A binder for this cupin type-2 domain-containing protein from Caulobacteraceae faces a mixed surface, where aromatic rings and methionines lie among charged side chains. The chemical problem is to cover the oily patches without stranding a charge away from water or a partner.

Target sequence: MTRHVVPANELDWDAAFRGRHPFNPASEMSMIRLGEMTGLKRLGVNLIRIPPGKESFIPHAHTVEEEMVFVIEGAGAVVLDGVSHPIGPGDYVGFPTDGVVHNLVNTGESDLLYLTVGERARAEVADMPTIGKTTIFRNNRMTLFGPDGIEELSAEEWFARMQIGPPPER

Starting minibinder, 66 residues with two helices: VKLDPKGDNPYKKKFMKQLIKAAIADDDDAEGVVVDDTTDDDDYLLKLFRKRSGNIFRVLHELLFS

Backbone model:
């Protein structure tokens, strides 16, 4: 049964994915996958929540998939090719596939909440220049390229690398 | 690969179930497959995960590069 409407008061952040990017220990985010919940196949539509002082993902650039961000609550910055640009509620950020390296940072004292929309292309090449690695997504598989060679990781091996749940206490 | 190798990260099994649910939702051939909070058999979950690995890669890609 296709659901078309997700009421805001029914959002369940306890059921959301929560974790950190496997290659960036400074990241932490929760994600509610609105596009999936409403049957979208060609658009990824997600609500993202970032705790104070944390980053969304790892700095990365897309080759194929255009993305956007619309800020709902909180204060943060988008880092574009290493340059920080303040963002807050009502601000829009677009990421064309021109090689711009991007990541979001929560610079405020409360959660940064934003809507993100991106394409769900059948193939993508995503660069992570801060660690010298690149992923190729194609034919429903992901290949990791880096200075140490090529890794053809299974979905299980990628899952094992995911850092899921709240970060350990310091 | 074990879902929870130390038996002390409940978030990993929960996330595995979420990935399987997402992969099933994108798969027209997954009629009658049910994964919910009571689905706890590690061997069964791994079987479903492996069967749906292509769709799971789509979800993982989105989680890594949104």
């Amino acid at each position: 049964m296709t659901r078309h409407v997700v009421p805001a008061n029914e959002l369940d952040w306890d059921a959301a994915f929560r974790g950190r990017h496997p290659f960036n220990p400074a990241s932490e985010m929760s994600m509610i996958r609105l596009g999936e919940m409403t049957g979208l196949k060609r658009l990824g539509v997600n609500l993202i929540r970032i705790p104070p002082g944390k980053e969304s993902f790892i700095p990365h650039a897309h080759t194929v998939e255009e993305e956007m961000v619309f800020v709902i609550e909180g204060a943060g910055a988008v880092v574009l090719d290493g340059v920080s640009h303040p963002i807050g509620p009502g601000d829009y950020v677009g990421f064309p596939t021109d090689g711009v390296v991007h990541n979001l940072v929560n610079t405020g004292e409360s959660d940064l909440l934003y809507l993100t929309v991106g394409e769900r292309a059948r193939a993508e090449v995503a660069d992570m220049p801060t660690i010298g690695k690149t992923t190729i997504f194609r034919n429903n598989r992901m290949t990791l390229f880096g200075p140490d060679g090529i890794e053809e990781l299974s979905a299980e091996e990628w899952f094992a690398r995911m850092q899921i749940g709240p970060p350990p206490e310091r | 690969v074990k879902l929870d190798p130390k038996g002390d990260n409940p978030y990993k099994k929960k996330f595995m179930k979420q990935l399987i649910k997402a992969a099933i939702a994108d798969d027209d051939d997954a009629e009658g497959v049910v994964v919910d909070d009571t689905t706890d058999d590690d061997d069964y979950l791994l079987k479903l995960f492996r069967k749906r690995s292509g769709n799971i890669f789509r979800v993982l890609h989105e989680l890594l590069f949104s």

All structures and outcomes here are computed, not measured. Each candidate edits the parent, the best design so far. Target residues are labelled as such; all others belong to the binder.

## Candidate 1

Problem: How do glutamine 18 to valine and leucine 64 to histidine change binding?

Solution: They sharply erode predicted binding. In the parent, Gln18 hydrogen-bonds to the backbone of target Ala15, while Leu64 nestles among target His21, Pro22, Met142, Trp158 and Met162. The candidate has no reliable pose. Polar histidine may suit that oily pocket poorly, but either edit could be responsible.

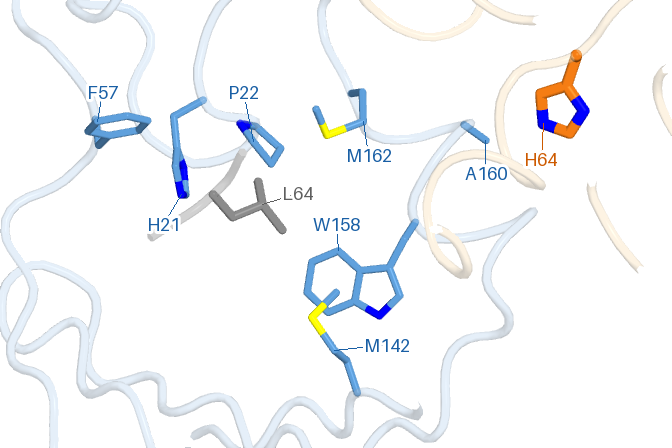
Leucine 64 to histidine on the parent's pose near target His21 and Trp158, with the old side chain gray, the new orange and target residues blue. Each close-up shows one of several predicted models, with close polar atoms joined by dashes; the text follows the consensus of the predictions, so the two can differ.

## Candidate 2

Problem: Do aspartate 8 to methionine and serine 66 to methionine disrupt association?

Solution: No, predicted association is promoted, and both edits carry forward. Loop residue Asp8 has no lasting contact, whereas Met8 reaches target Phe159. At the tail, Met66 trades target Phe57 for target Gly44 and Gly118. Extra nonpolar contact may help at either position.

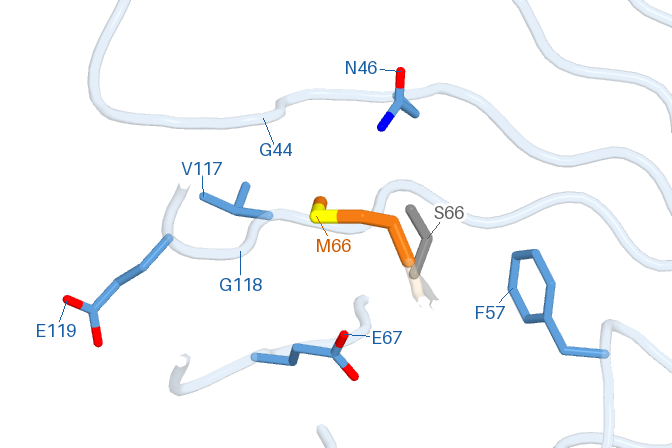
Serine 66 to methionine, with target Gly44, Phe57 and Gly118.

## Candidate 3

Problem: Does lysine 12 to tyrosine strengthen, weaken or preserve binding?

Solution: It weakens binding, by this prediction. Lys12, in the first helix, lies against target Phe159 and Ile164 and hydrogen-bonds to the target backbone at Phe159, Ala160 and Met162. Tyrosine only rests on target Gln163, probably because its rigid ring cannot reproduce lysine's flexible reach to the carbonyls.

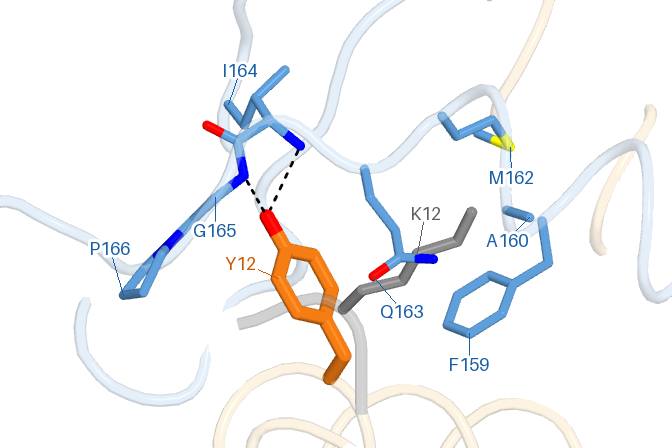
Lysine 12 to tyrosine, with target Phe159, Gln163 and Ile164.

## Candidate 4

Problem: What do glutamate 62 to methionine and methionine 66 to leucine do to binding?

Solution: Predicted binding falls steeply, leaving no dependable pose. The parent's Glu62 forms a salt bridge with target Arg33 and a hydrogen bond with target Asn46, chemistry that methionine lacks. Branched leucine might also fit poorly where Met66 meets target Gly44 and Gly118.

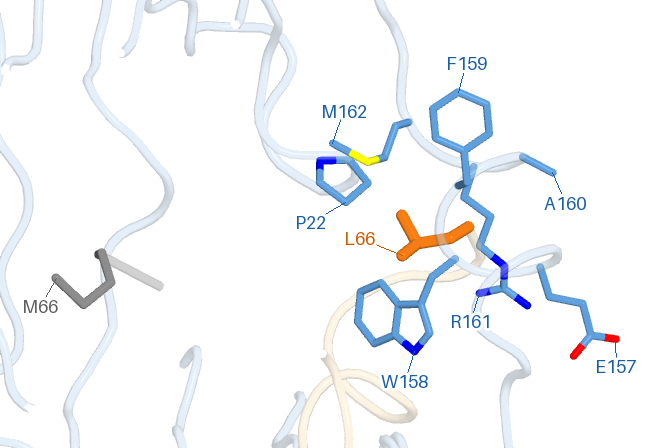
Methionine 66 to leucine on the parent's pose, with target Pro22, Trp158 and Met162.

## Candidate 5

Problem: Does phenylalanine 49 to arginine disrupt association?

Solution: Yes, modelled association is severely disrupted. Phe49, in the second helix, covers target Ala155, Glu156 and Phe159. Arginine could in principle pair with that glutamate, yet no convincing complex emerges, suggesting that this spot needs nonpolar packing.

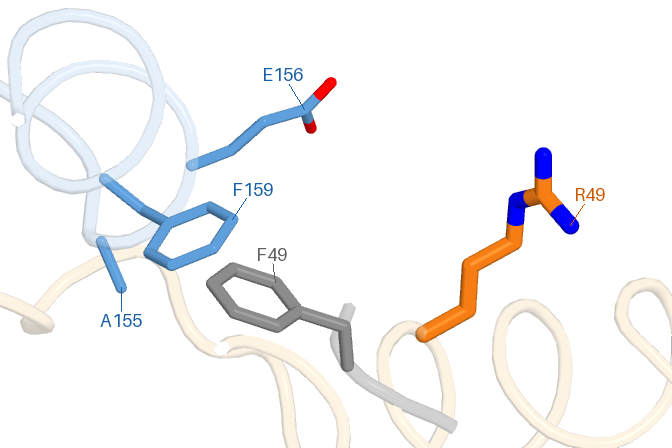
Phenylalanine 49 to arginine on the parent's pose, with target Ala155, Glu156 and Phe159.

## Candidate 6

Problem: Do phenylalanine 57 to alanine and glutamate 62 to tryptophan strengthen, weaken or preserve binding?

Solution: They greatly weaken predicted binding, and the binder's placement becomes uncertain. The binder's Phe57 fills a site lined by target Asn140, Met142, Ala155 and Trp158. Alanine probably leaves a cavity, while tryptophan removes the charge facing target Arg33. The two effects cannot be separated.

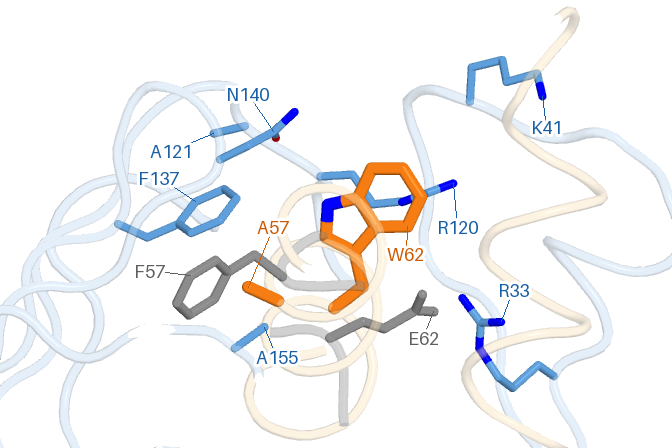
Phenylalanine 57 to alanine and glutamate 62 to tryptophan on the parent's pose, with target Arg33, Asn140 and Ala155.

## Candidate 7

Problem: How do alanine 22 to leucine and glutamate 62 to leucine affect binding?

Solution: They badly erode computed binding, and no pose is trustworthy. Ala22 only grazes target Arg33 and Glu36, so leucine might crowd them. Leu62, meanwhile, cannot replace glutamate's polar bonds to target Arg33 and Asn46.

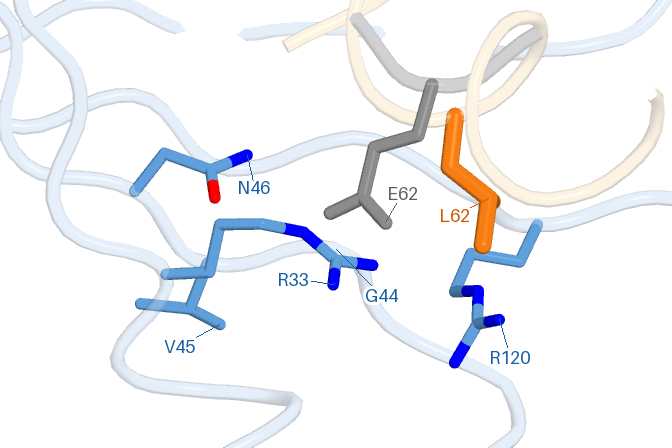
Glutamate 62 to leucine on the parent's pose, with target Arg33, Asn46 and Arg120.

## Candidate 8

Problem: Does alanine 25 to arginine disrupt association?

Solution: No, predicted association is essentially unaffected, and the parent stays. Ala25 brushes target Glu36, while Arg25 lies against it and forms a salt bridge. The pairing may only repay the cost of ordering arginine and displacing water.

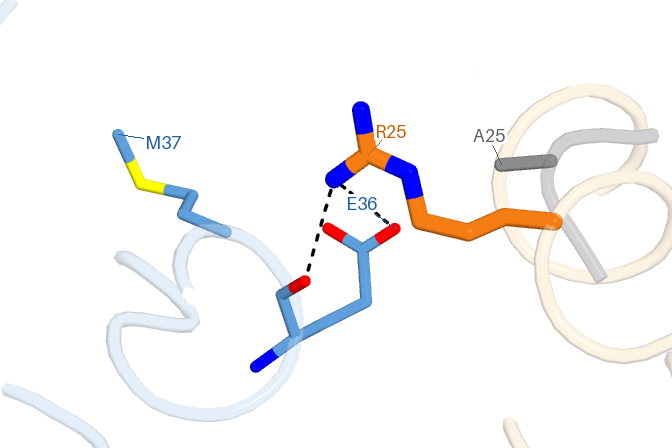
Alanine 25 to arginine, with target Glu36 and Met37.

## Candidate 9

Problem: Is binding strengthened, weakened or preserved by asparagine 55 to phenylalanine?

Solution: Strengthened, by this prediction, so Phe55 carries forward. Asn55 has no persistent contact and Phe55 merely skims target Glu36, which explains little. The benefit may be indirect: Val59 now meets target Arg33, Leu63 reaches target Met162, and Glu62 switches its salt bridge from target Arg33 to target Arg120.

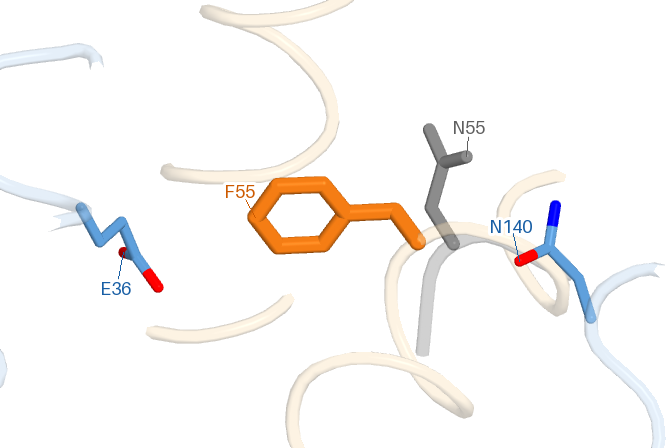
Asparagine 55 to phenylalanine, with target Glu36 and Asn140.

## Candidate 10

Problem: How do leucine 3 to lysine and asparagine 9 to glutamate change binding?

Solution: They erode predicted binding. In the opening loop, Leu3 rests on target Glu156, Phe159 and Ala160, and Asn9 hydrogen-bonds to the backbone of target Ile164. Neither replacement keeps a stable contact, perhaps because both charged groups prefer water.

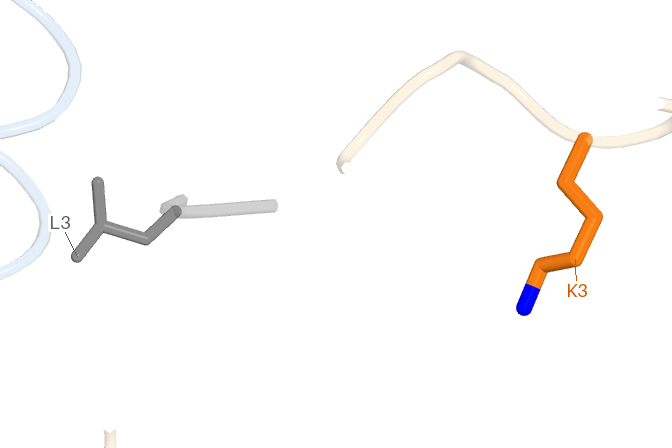
Leucine 3 to lysine, with the parent laid onto the new pose and no target residue close enough to draw.

## Candidate 11

Problem: Does phenylalanine 15 to aspartate disrupt association?

Solution: Yes, predicted association suffers severely, with no credible pose. From the first helix, Phe15 joins an oily cluster of target Phe17, Phe159 and Ile164. Aspartate would remove that packing and put a charge among nonpolar neighbours.

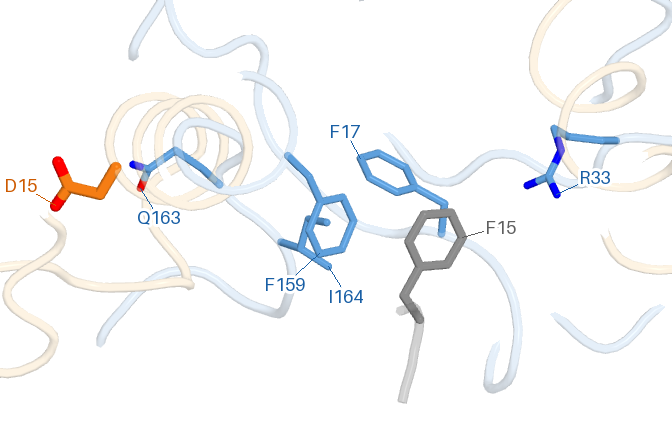
Phenylalanine 15 to aspartate on the parent's pose, with target Phe17, Phe159 and Ile164.

## Candidate 12

Problem: Do leucine 3 to isoleucine and glutamate 62 to arginine strengthen, weaken or preserve binding?

Solution: They weaken it greatly, by this prediction, and no reliable complex results. Glu62 pairs with target Arg120, which arginine would likely repel. Isoleucine looks milder, but its branching could disturb Leu3's fit against target Glu156, Phe159 and Ala160.

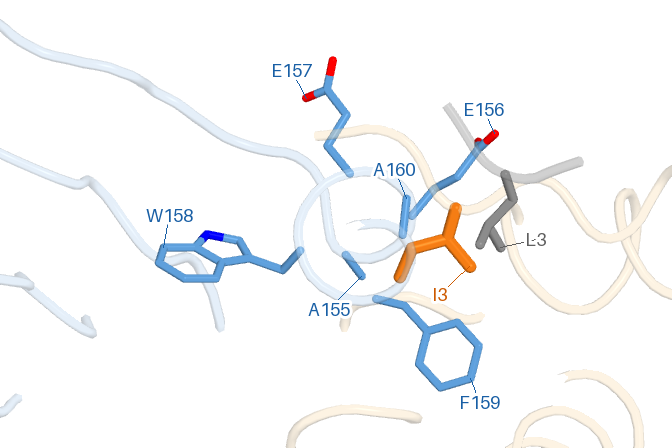
Leucine 3 to isoleucine on the parent's pose, with target Glu156, Phe159 and Ala160.

## Candidate 13

Problem: What does lysine 12 to glutamate do to binding?

Solution: It sharply erodes modelled binding. Like tyrosine, glutamate touches only target Gln163, losing the hydrogen bonds to target Phe159, Ala160 and Met162. Its larger penalty may arise because a carboxylate cannot donate to those backbone carbonyls and also repels them.

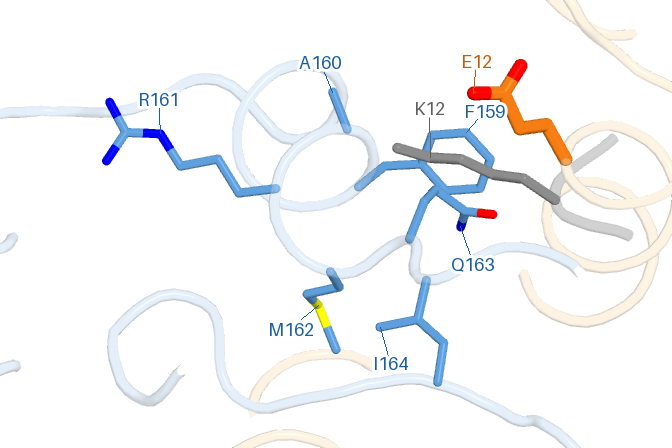
Lysine 12 to glutamate, with target Phe159, Ala160, Met162 and Gln163.

## Candidate 14

Problem: Do leucine 3 to threonine and leucine 63 to tyrosine disrupt association?

Solution: Yes, computed association is strongly disrupted. Thr3 loses leucine's hold on target Glu156, Phe159 and Ala160. Tyr63 keeps contact with target Phe17, Met31 and Met162 and adds target Arg33. The cause could be the released loop, tyrosine's bulk and polarity, or both.

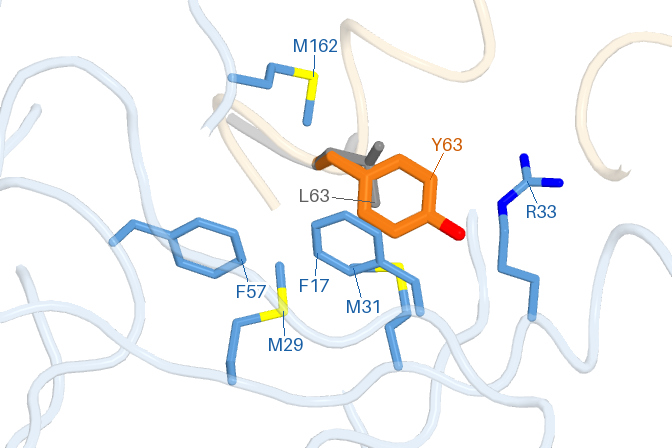
Leucine 63 to tyrosine, with target Phe17, Met31, Arg33 and Met162.

## Candidate 15

Problem: Do phenylalanine 57 to methionine and methionine 66 to serine strengthen, weaken or preserve binding?

Solution: They strengthen predicted binding, and both carry forward. Met57 keeps the ring's neighbours, including target Met142 and Trp158, and its flexibility may improve the fit. The restored Ser66 leaves target Gly44 and Gly118 to hydrogen-bond with target Asn46 and touch target Phe57. Neither edit can take sole credit.

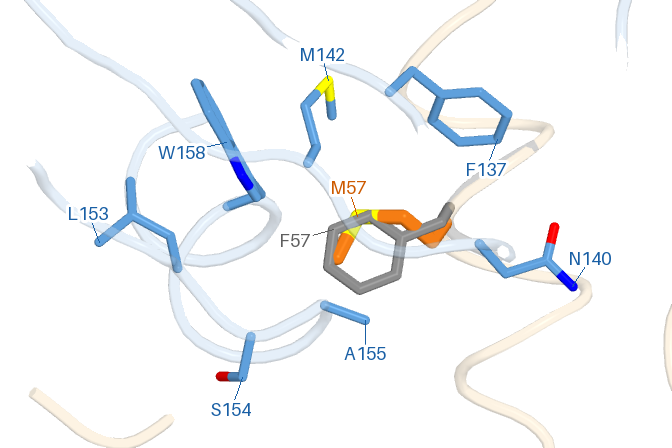
Phenylalanine 57 to methionine, with target Met142, Ala155 and Trp158.

## Candidate 16

Problem: How do phenylalanine 15 to glutamate and arginine 58 to glycine change binding?

Solution: Predicted binding drops steeply, and the pose is unresolved. Glutamate would bring charge into the oily cluster around target Phe159. Glycine removes Arg58's packing on target Arg120 and Phe137 and its hydrogen bond to the backbone of target Ala121, and may also loosen the helix.

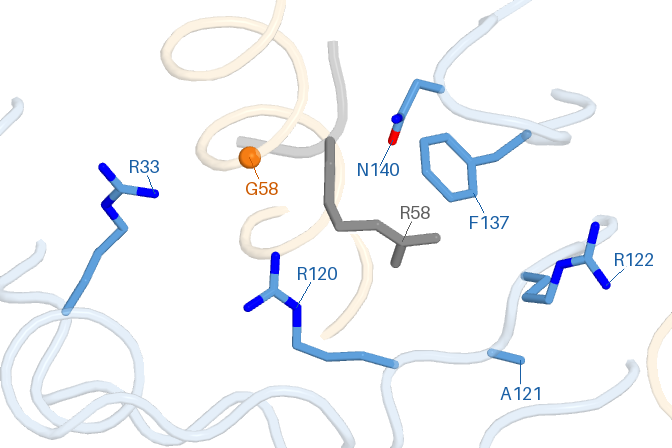
Arginine 58 to glycine on the parent's pose, with target Arg120, Ala121 and Phe137.

## Candidate 17

Problem: Do methionine 16 to alanine and phenylalanine 49 to asparagine disrupt association?

Solution: Yes, predicted association is badly disrupted. Ala16 still touches target Phe159, but Asn49 gives up the ring's contacts with target Ala155, Glu156 and Phe159, and Leu3 loses contacts there too. This fits the result with Arg49, though shortening Met16 may contribute.

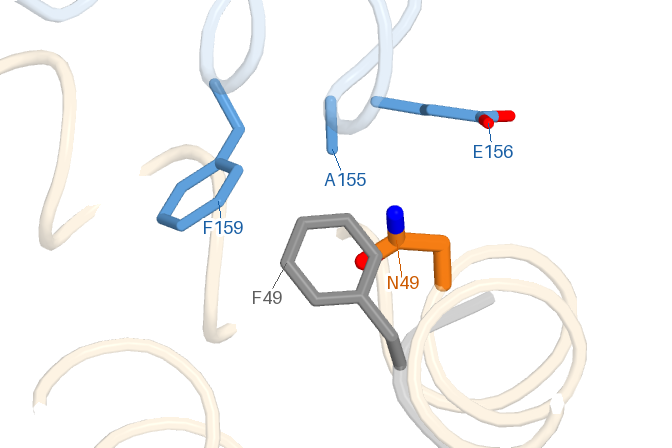
Phenylalanine 49 to asparagine, with target Ala155, Glu156 and Phe159.

## Candidate 18

Problem: Does leucine 64 to phenylalanine strengthen, weaken or preserve binding?

Solution: It weakens binding, by this prediction. Phe64 still meets target His21, Pro22 and Met162, but loses target Met142 and Trp158, along with its backbone hydrogen bond to target His21. The pocket appears to select for shape as well as oiliness.

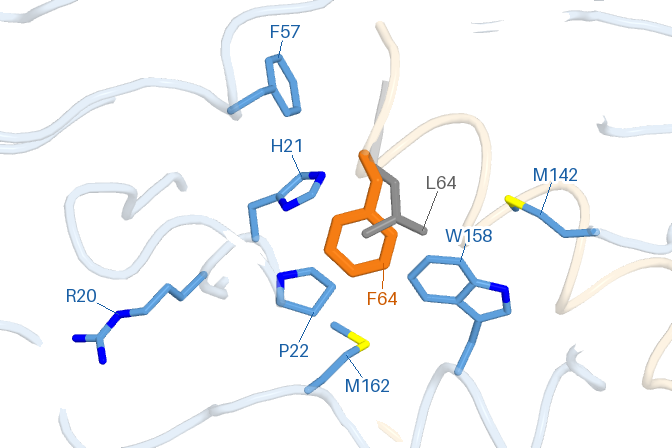
Leucine 64 to phenylalanine, with target His21, Met142 and Trp158.

## What this target wants

The best design is candidate 15, predicted to bind far better than the start. It carries Met8, Phe55 and Met57, with position 66 back at serine.

Final sequence: VKLDPKGMNPYKKKFMKQLIKAAIADDDDAEGVVVDDTTDDDDYLLKLFRKRSGFIMRVLHELLFS

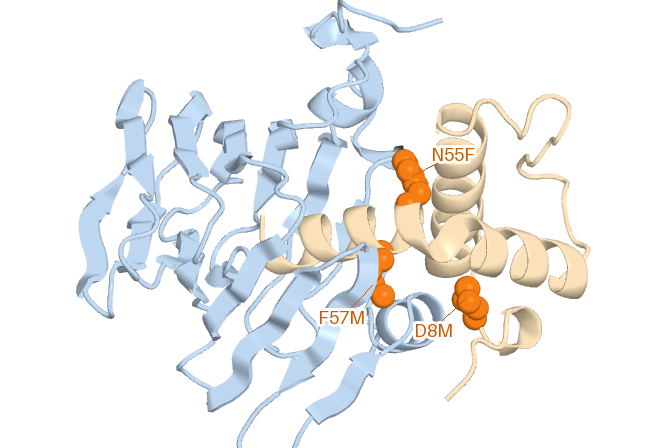
The final complex, with the target pale blue, the binder pale orange and side chains that differ from the start as orange spheres.

The predictions favor nonpolar cover around target Phe159, led by Phe15 and Phe49 and accompanied by Leu3, Met8 and Met16. Beside it, they favor lysine at position 12, donating hydrogen bonds to the target backbone. Around target Met142 and Trp158, they prefer leucine at 64 and a substantial nonpolar side chain, such as methionine, at 57. Phenylalanine at 55 helps for less obvious reasons.

Glutamate at 62, near target Arg33, Asn46 and Arg120, also looks worth keeping: every candidate that replaces it fares far worse, although each carries a second edit.

The predictions argue against putting charged or polar groups in place of Phe15 or Phe49, replacing Lys12 with a ring or an acid, and placing a ring at 64. An added salt bridge to target Glu36 brings no clear gain.